Interviewer: What chemical problem does this site pose?

Designer: The target, an Hpt domain-containing protein from Cryobacterium, offers a mostly helical surface mixing oily and charged side chains. Our nanobody must cover the former without burying the latter unpaired. Structures and binding effects here are all computed, and none has been tested experimentally.

Interviewer: The target sequence is: MTREEGAHLEQAALRDLDEQLGGDSVPQQRFVGDFVALWGVRTERLERALDHAHLHDADVVLLSIRSTSRMLGAVRLEAEAALMHRAVLRGDVSVARAHLPRLCSLGTEACRDLKAHFSL

The starting nanobody is: QVQLQESGGGLVQPGGSLRLSCAASGSIFFLSIMGWYRQTPGNQRELVATILDEDFPTYADSLKGRFTISRENAENTVYLQMNSLKPEDTAIYYCKYLILGFAFDADDYWGQGTQVTVSS

Designer: Numbering is sequential along each chain. Changed positions are the binder's, and the residues they touch are the target's. The template is the best design so far, initially this nanobody, which has no reliable modelled pose.

Interviewer: The first trial changes K to R at position 96, L to F at 100, A to T at 106 and D to A at 108, all in CDR3. Is it expected to keep, gain or lose binding?

Designer: Likely to lose binding. The pose stays unresolved, so contacts cannot explain why.

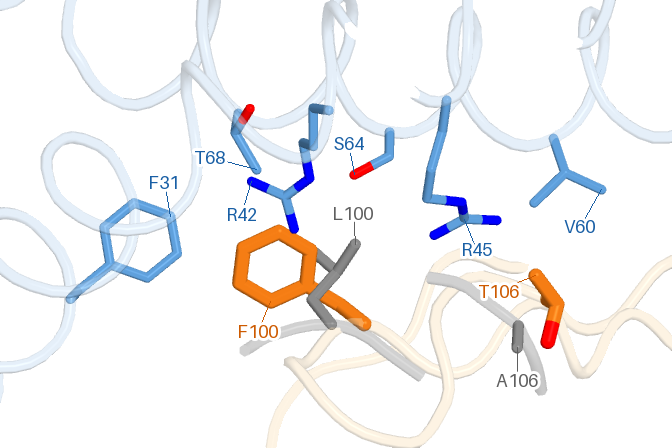
L to F at 100 and A to T at 106 near target F31, R45 and S64, with old side chains gray, new ones orange and target residues blue. In every panel, a dashed line is a polar contact in that particular model; only those that persist from model to model count as bonds in the text.

Interviewer: What's the predicted outcome of F to Y at position 30 in CDR1, with L to R at 98 and L to Y at 100?

Designer: A reduction, again with no dependable pose to interpret.

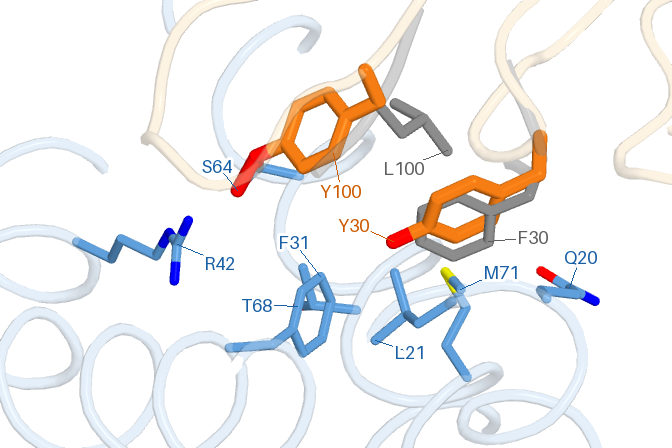
L to Y at 100 and F to Y at 30, near target L21, F31 and M71.

Interviewer: Does F to R at position 30, with D to S at 53 in CDR2 and D to G at 108, improve predicted binding?

Designer: Yes, and it becomes the template. A pose emerges in which binder S53 hydrogen-bonds to Q20, while the other two make no consistent contact. Shedding two acids may help, but no change is isolated.

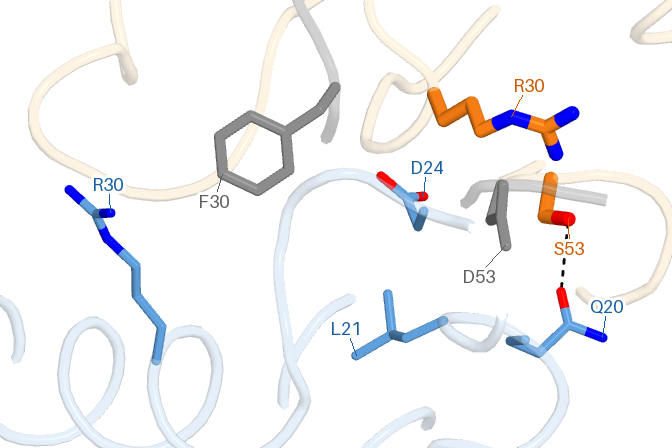
F to R at 30 and D to S at 53, near target Q20, L21 and D24.

Interviewer: Binder E54, in CDR2, has no stable contact. Say whether E to S at position 54 raises predicted binding.

Designer: It does, so we keep it. Serine only grazes Q20, but binder L31 and L100 now pack against M71. Removing an unpartnered charge may let the loops settle.

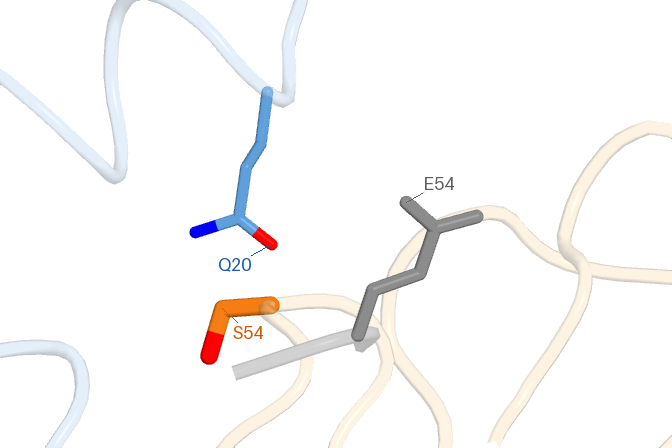
E to S at 54, near target Q20.

Interviewer: Binder F56 rests on R70, and A106 brushes R45 and V60. Does F to Y at position 56, with A to P at 106, favour binding or disfavour it?

Designer: The prediction favours it, and both carry forward. Contacts look unchanged; proline may stiffen CDR3, but that is conjecture.

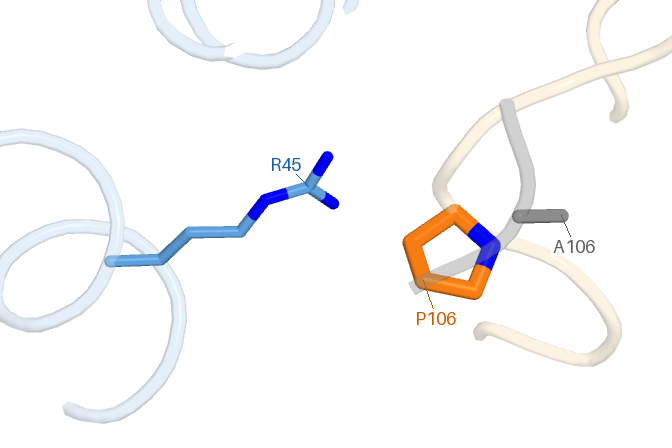
A to P at 106, near target R45.

Interviewer: Now S to V at position 54, T to D at 58, F to G at 102 and D to P at 107. Respectively, the old residues graze Q20, graze R66, pack on D34 and L38, and salt-bridge R45. Where does this stand against the template?

Designer: Far behind in predicted binding. Valine packs on Q20 and M71, and aspartate pairs with R66. However, glycine hardly reaches its neighbours, proline drops the R45 bridge, and binder Y37 leaves D59. Those losses may outweigh the gains, even with binder D105 newly bridging R42.

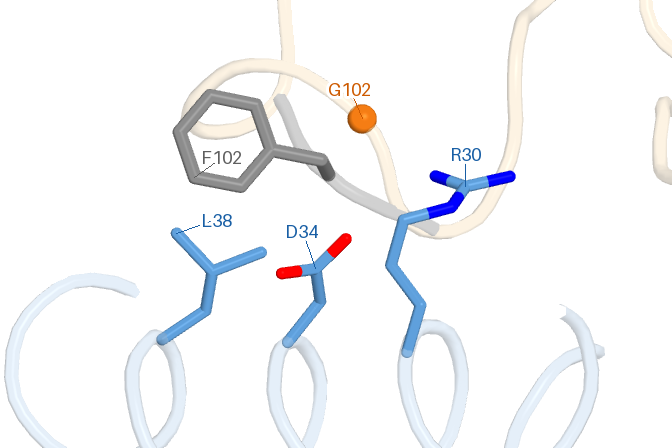
F to G at 102, near target D34 and L38.

Interviewer: Take S to K at position 53, Y to R at 56, T to V at 58 and A to L at 103. The tyrosine lies on R70; the others lightly touch Q20 and M71, R66, and L38 and R42, respectively. Should binding hold, rise or fall?

Designer: It is likely to fall sharply, and no reliable pose remains. Added positive charge near target R70 is one suspect.

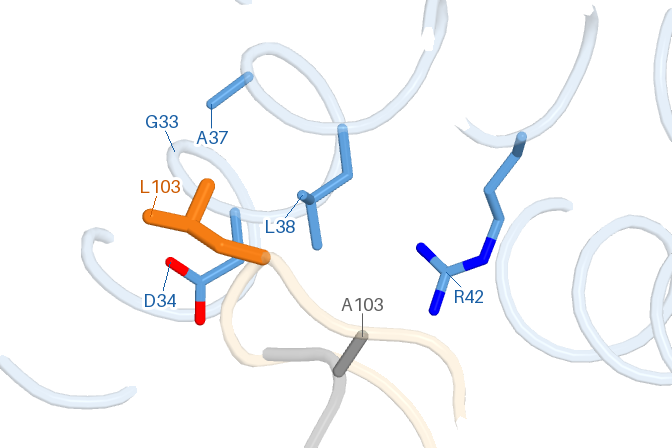
A to L at 103, near target D34, L38 and R42.

Interviewer: Binder I33 packs on L63 and S67, L100 on S67, T68 and M71, and D107 bridges R45. What comes of I to W at position 33, L to F at 100 and D to E at 107?

Designer: A large predicted reduction, with the pose unresolved. Two bigger rings may overcrowd the helix face.

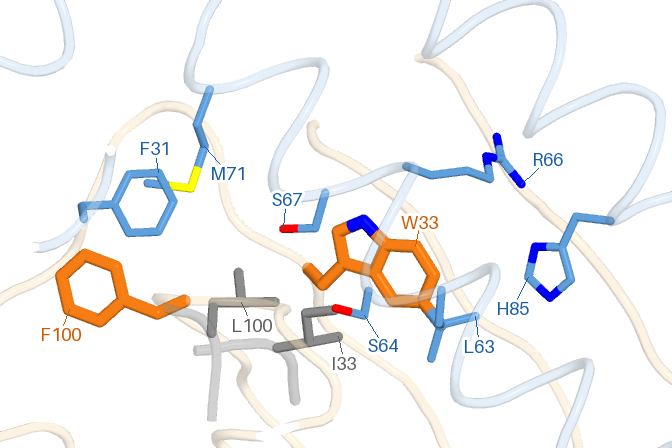
L to F at 100 and I to W at 33, near target L63, S67 and M71.

Interviewer: Binder L52 sits against S67 and M71, and T58 skims R66. Does L to T at position 52, with T to D at 58, improve binding?

Designer: No, predicted binding is far worse. Without a trustworthy pose, I cannot apportion blame.

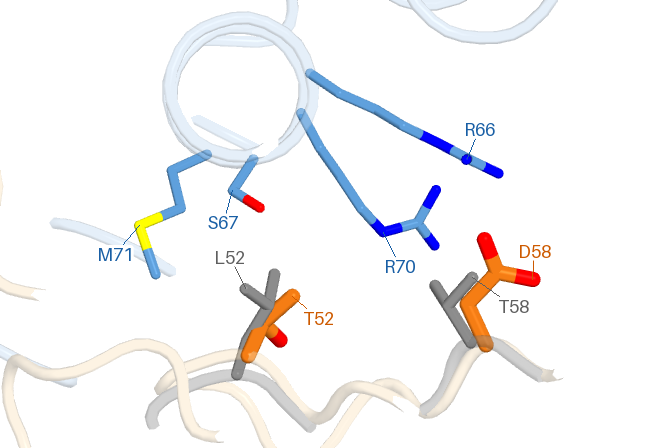
L to T at 52 and T to D at 58, near target R66, S67 and M71.

Interviewer: Binder L31 nestles against L17, L21 and F31. Say whether L to I at position 31 raises binding.

Designer: It doesn't; predicted binding drops steeply and the pose becomes uncertain. Isoleucine is equally oily but branches nearer the backbone, so this patch probably selects for shape.

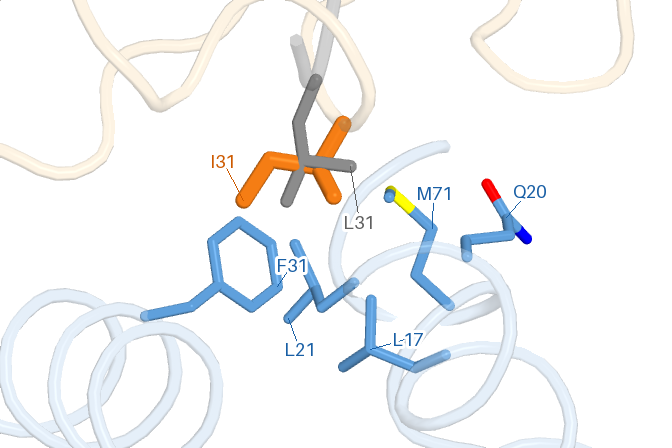
L to I at 31, near target L17, L21 and F31.

Interviewer: Does L to T at position 52, on S67 and M71, favour binding when paired with F to A at 104, which has no steady partner?

Designer: The prediction strongly disfavours it, leaving no clear pose. Threonine 52 is shared by two such setbacks, though neither isolates it.

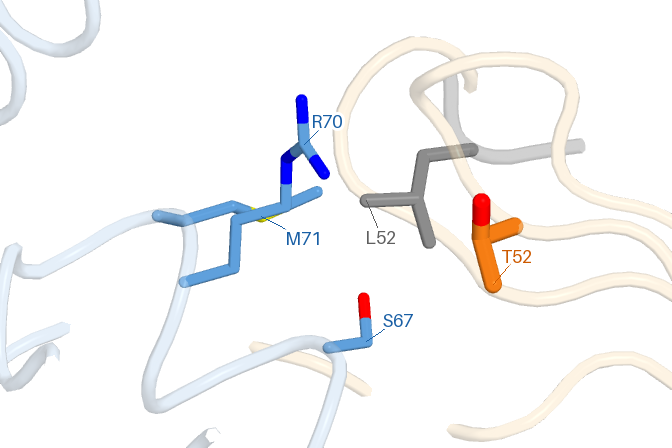
L to T at 52, near target S67, R70 and M71.

Interviewer: Binder S53 and S54 lightly touch Q20, S53 also M71, and Y56 lies on R70. Where do S to R at position 53, S to L at 54 and Y to W at 56 leave us?

Designer: Far behind the template, as modelled. Leucine packs on Q20 and tryptophan on R70, but arginine finds no partner. CDR2 may not accommodate so much bulk.

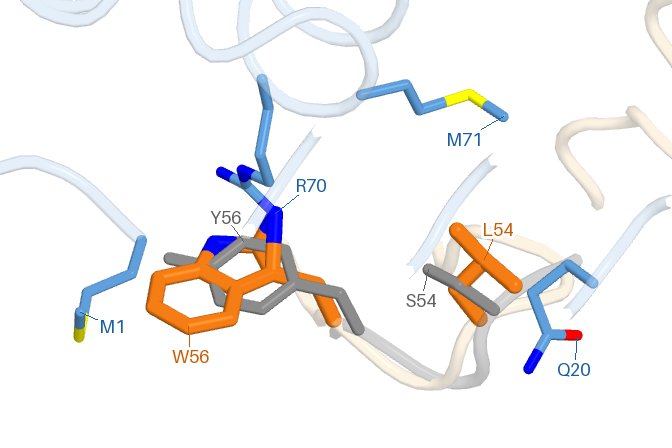
Y to W at 56 and S to L at 54, near target Q20, R70 and M71.

Interviewer: Consider I to V at position 33, on L63 and S67, with S to N at 54, beside Q20. Is binding expected to stay, grow or shrink?

Designer: Likely to grow, making this the template. Valine retains L63, asparagine packs on Q20, and binder R30 hydrogen-bonds to the L21 backbone. The smaller valine may allow closer seating.

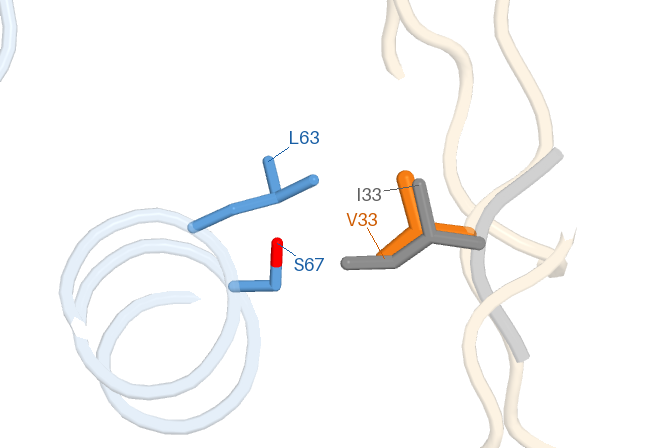
I to V at 33, near target L63 and S67.

Interviewer: What's the outcome of L to E at position 31, S to W at 53, L to S at 100 and A to F at 103? Both leucines pack on M71 and its surroundings, the serine grazes Q20 and M71, and the alanine grazes D34 and L38.

Designer: A large predicted reduction, in a different pose. Glutamate moves over to H56, D57 and V60, and tryptophan to V41 and R45. Making both leucines polar probably removes the oily anchor.

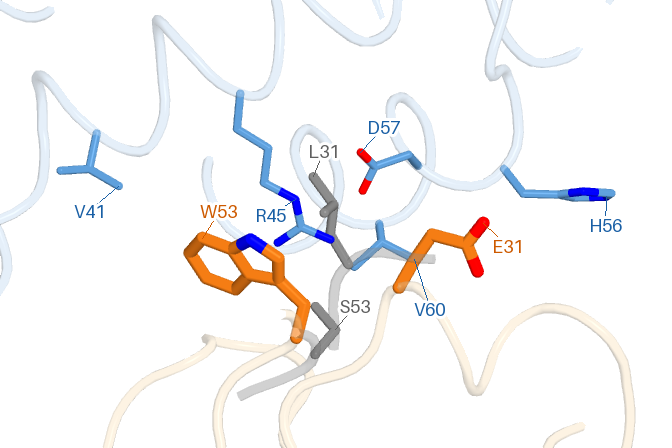
L to E at 31 and S to W at 53, near target V41, R45 and V60.

Interviewer: Binder T58 just reaches R66. Does T to D at position 58 improve binding by itself?

Designer: No, predicted binding is worse. Aspartate salt-bridges R66, but binder R30 loses its bond to the L21 backbone. In this template, the new pairing apparently doesn't repay its cost.

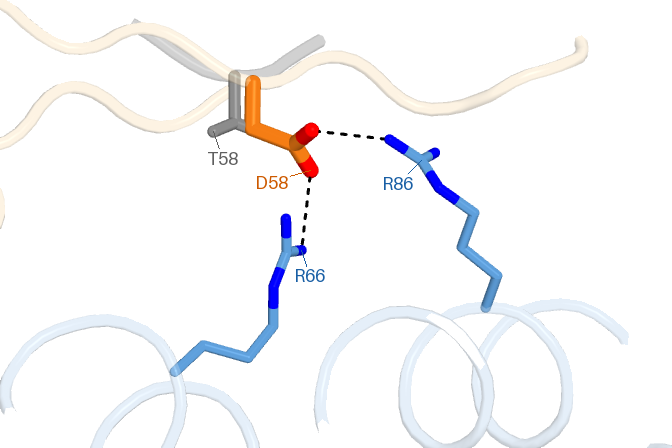
T to D at 58, near target R66 and R86.

Interviewer: Binder L98 packs on L63 and S64; D107 bridges R45, close to the like-charged D57. Say whether L to I at position 98, with D to P at 107, raises binding.

Designer: It doesn't; the prediction is far lower. Isoleucine keeps only L63, the R45 bridge goes, and CDR1 loses contacts with L17 and L21. A new bridge from binder K96 to D59 seems insufficient compensation.

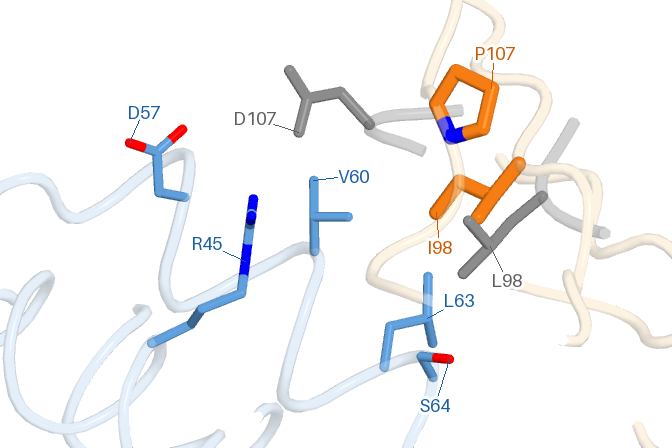
L to I at 98 and D to P at 107, near target R45, L63 and S64.

Interviewer: Next come S to N at position 32, L to T at 52, N to S at 54 and T to D at 58. The serine has no regular contact, leucine packs on S67, R70 and M71, asparagine on Q20, and threonine skims R66. Does this favour binding or disfavour it?

Designer: The prediction favours it, and all four carry forward. Asparagine 32 brushes M71, threonine retains S67 and M71, and aspartate bridges R66 despite nearby E78. Binder S54 and R30 gain backbone hydrogen bonds with Q20, though the bond to L21 goes. The changes at 52 and 58 fared badly together before, so their effect seems to depend on neighbouring residues.

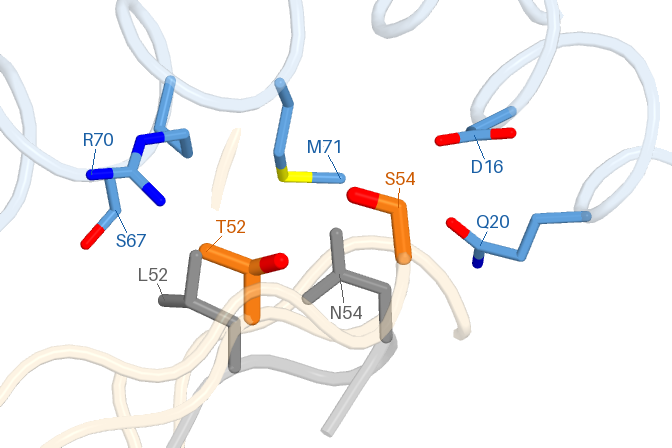
L to T at 52 and N to S at 54, near target Q20, S67 and M71.

Interviewer: Binder F29 and F104 lack steady contacts, and F102 grazes D34, L38 and R42. Where do F to S at position 29, F to S at 102 and F to A at 104 stand against the template?

Designer: Ahead in predicted binding, so we keep them. Serine 29 stays free, serine 102 brushes L38 and R42, and alanine skims L38, V41 and R45. Binder D61 loses a bridge to R86, so contacts hardly explain the gain; perhaps the rings were unproductive bulk.

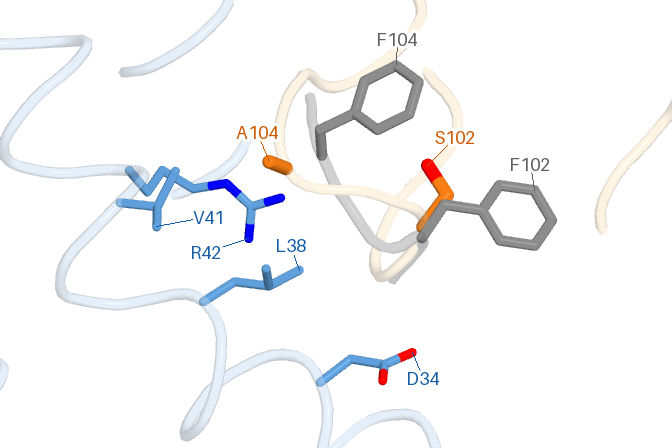
F to S at 102 and F to A at 104, near target L38, V41 and R42.

Interviewer: Which design is best overall?

Designer: That last one, with a confidently modelled interface and predicted binding far above the start: QVQLQESGGGLVQPGGSLRLSCAASGSISRLNVMGWYRQTPGNQRELVATITSSDYPDYADSLKGRFTISRENAENTVYLQMNSLKPEDTAIYYCKYLILGSAADPDGYWGQGTQVTVSS

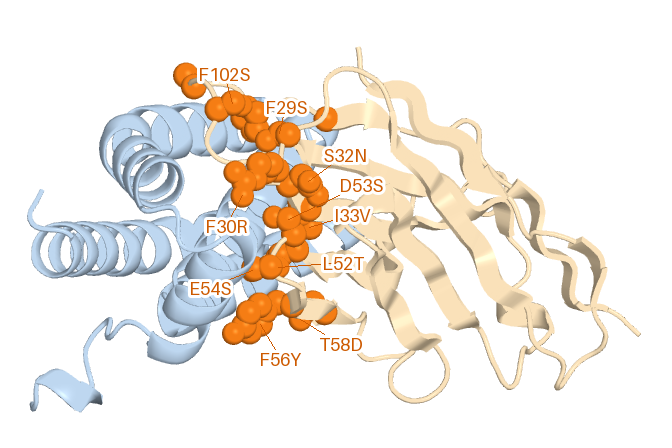
The final complex, with the target pale blue, the binder pale orange and side chains differing from the start as orange spheres.

Interviewer: What does this target want from a binder?

Designer: The predictions favour an aliphatic centre: binder L31 on target L21 and F31, L100 on F31, S64 and S67, and V33 and L98 on L63. They favour small polar residues at 52 to 54, against S67, M71 and Q20, with binder R30 bonding to Q20 and L21. At the edges, binder Y56 covers R70 and bonds to D16, Y37 bonds to D59, and D58 pairs with R66, though that change scored no benefit alone.

They argue most clearly against isoleucine at 31, and favour serine over glutamate at 54. Less certainly, since these came in combinations, avoid large residues at 33 and 53, replacing the leucines at 98 and 100, and proline at 107.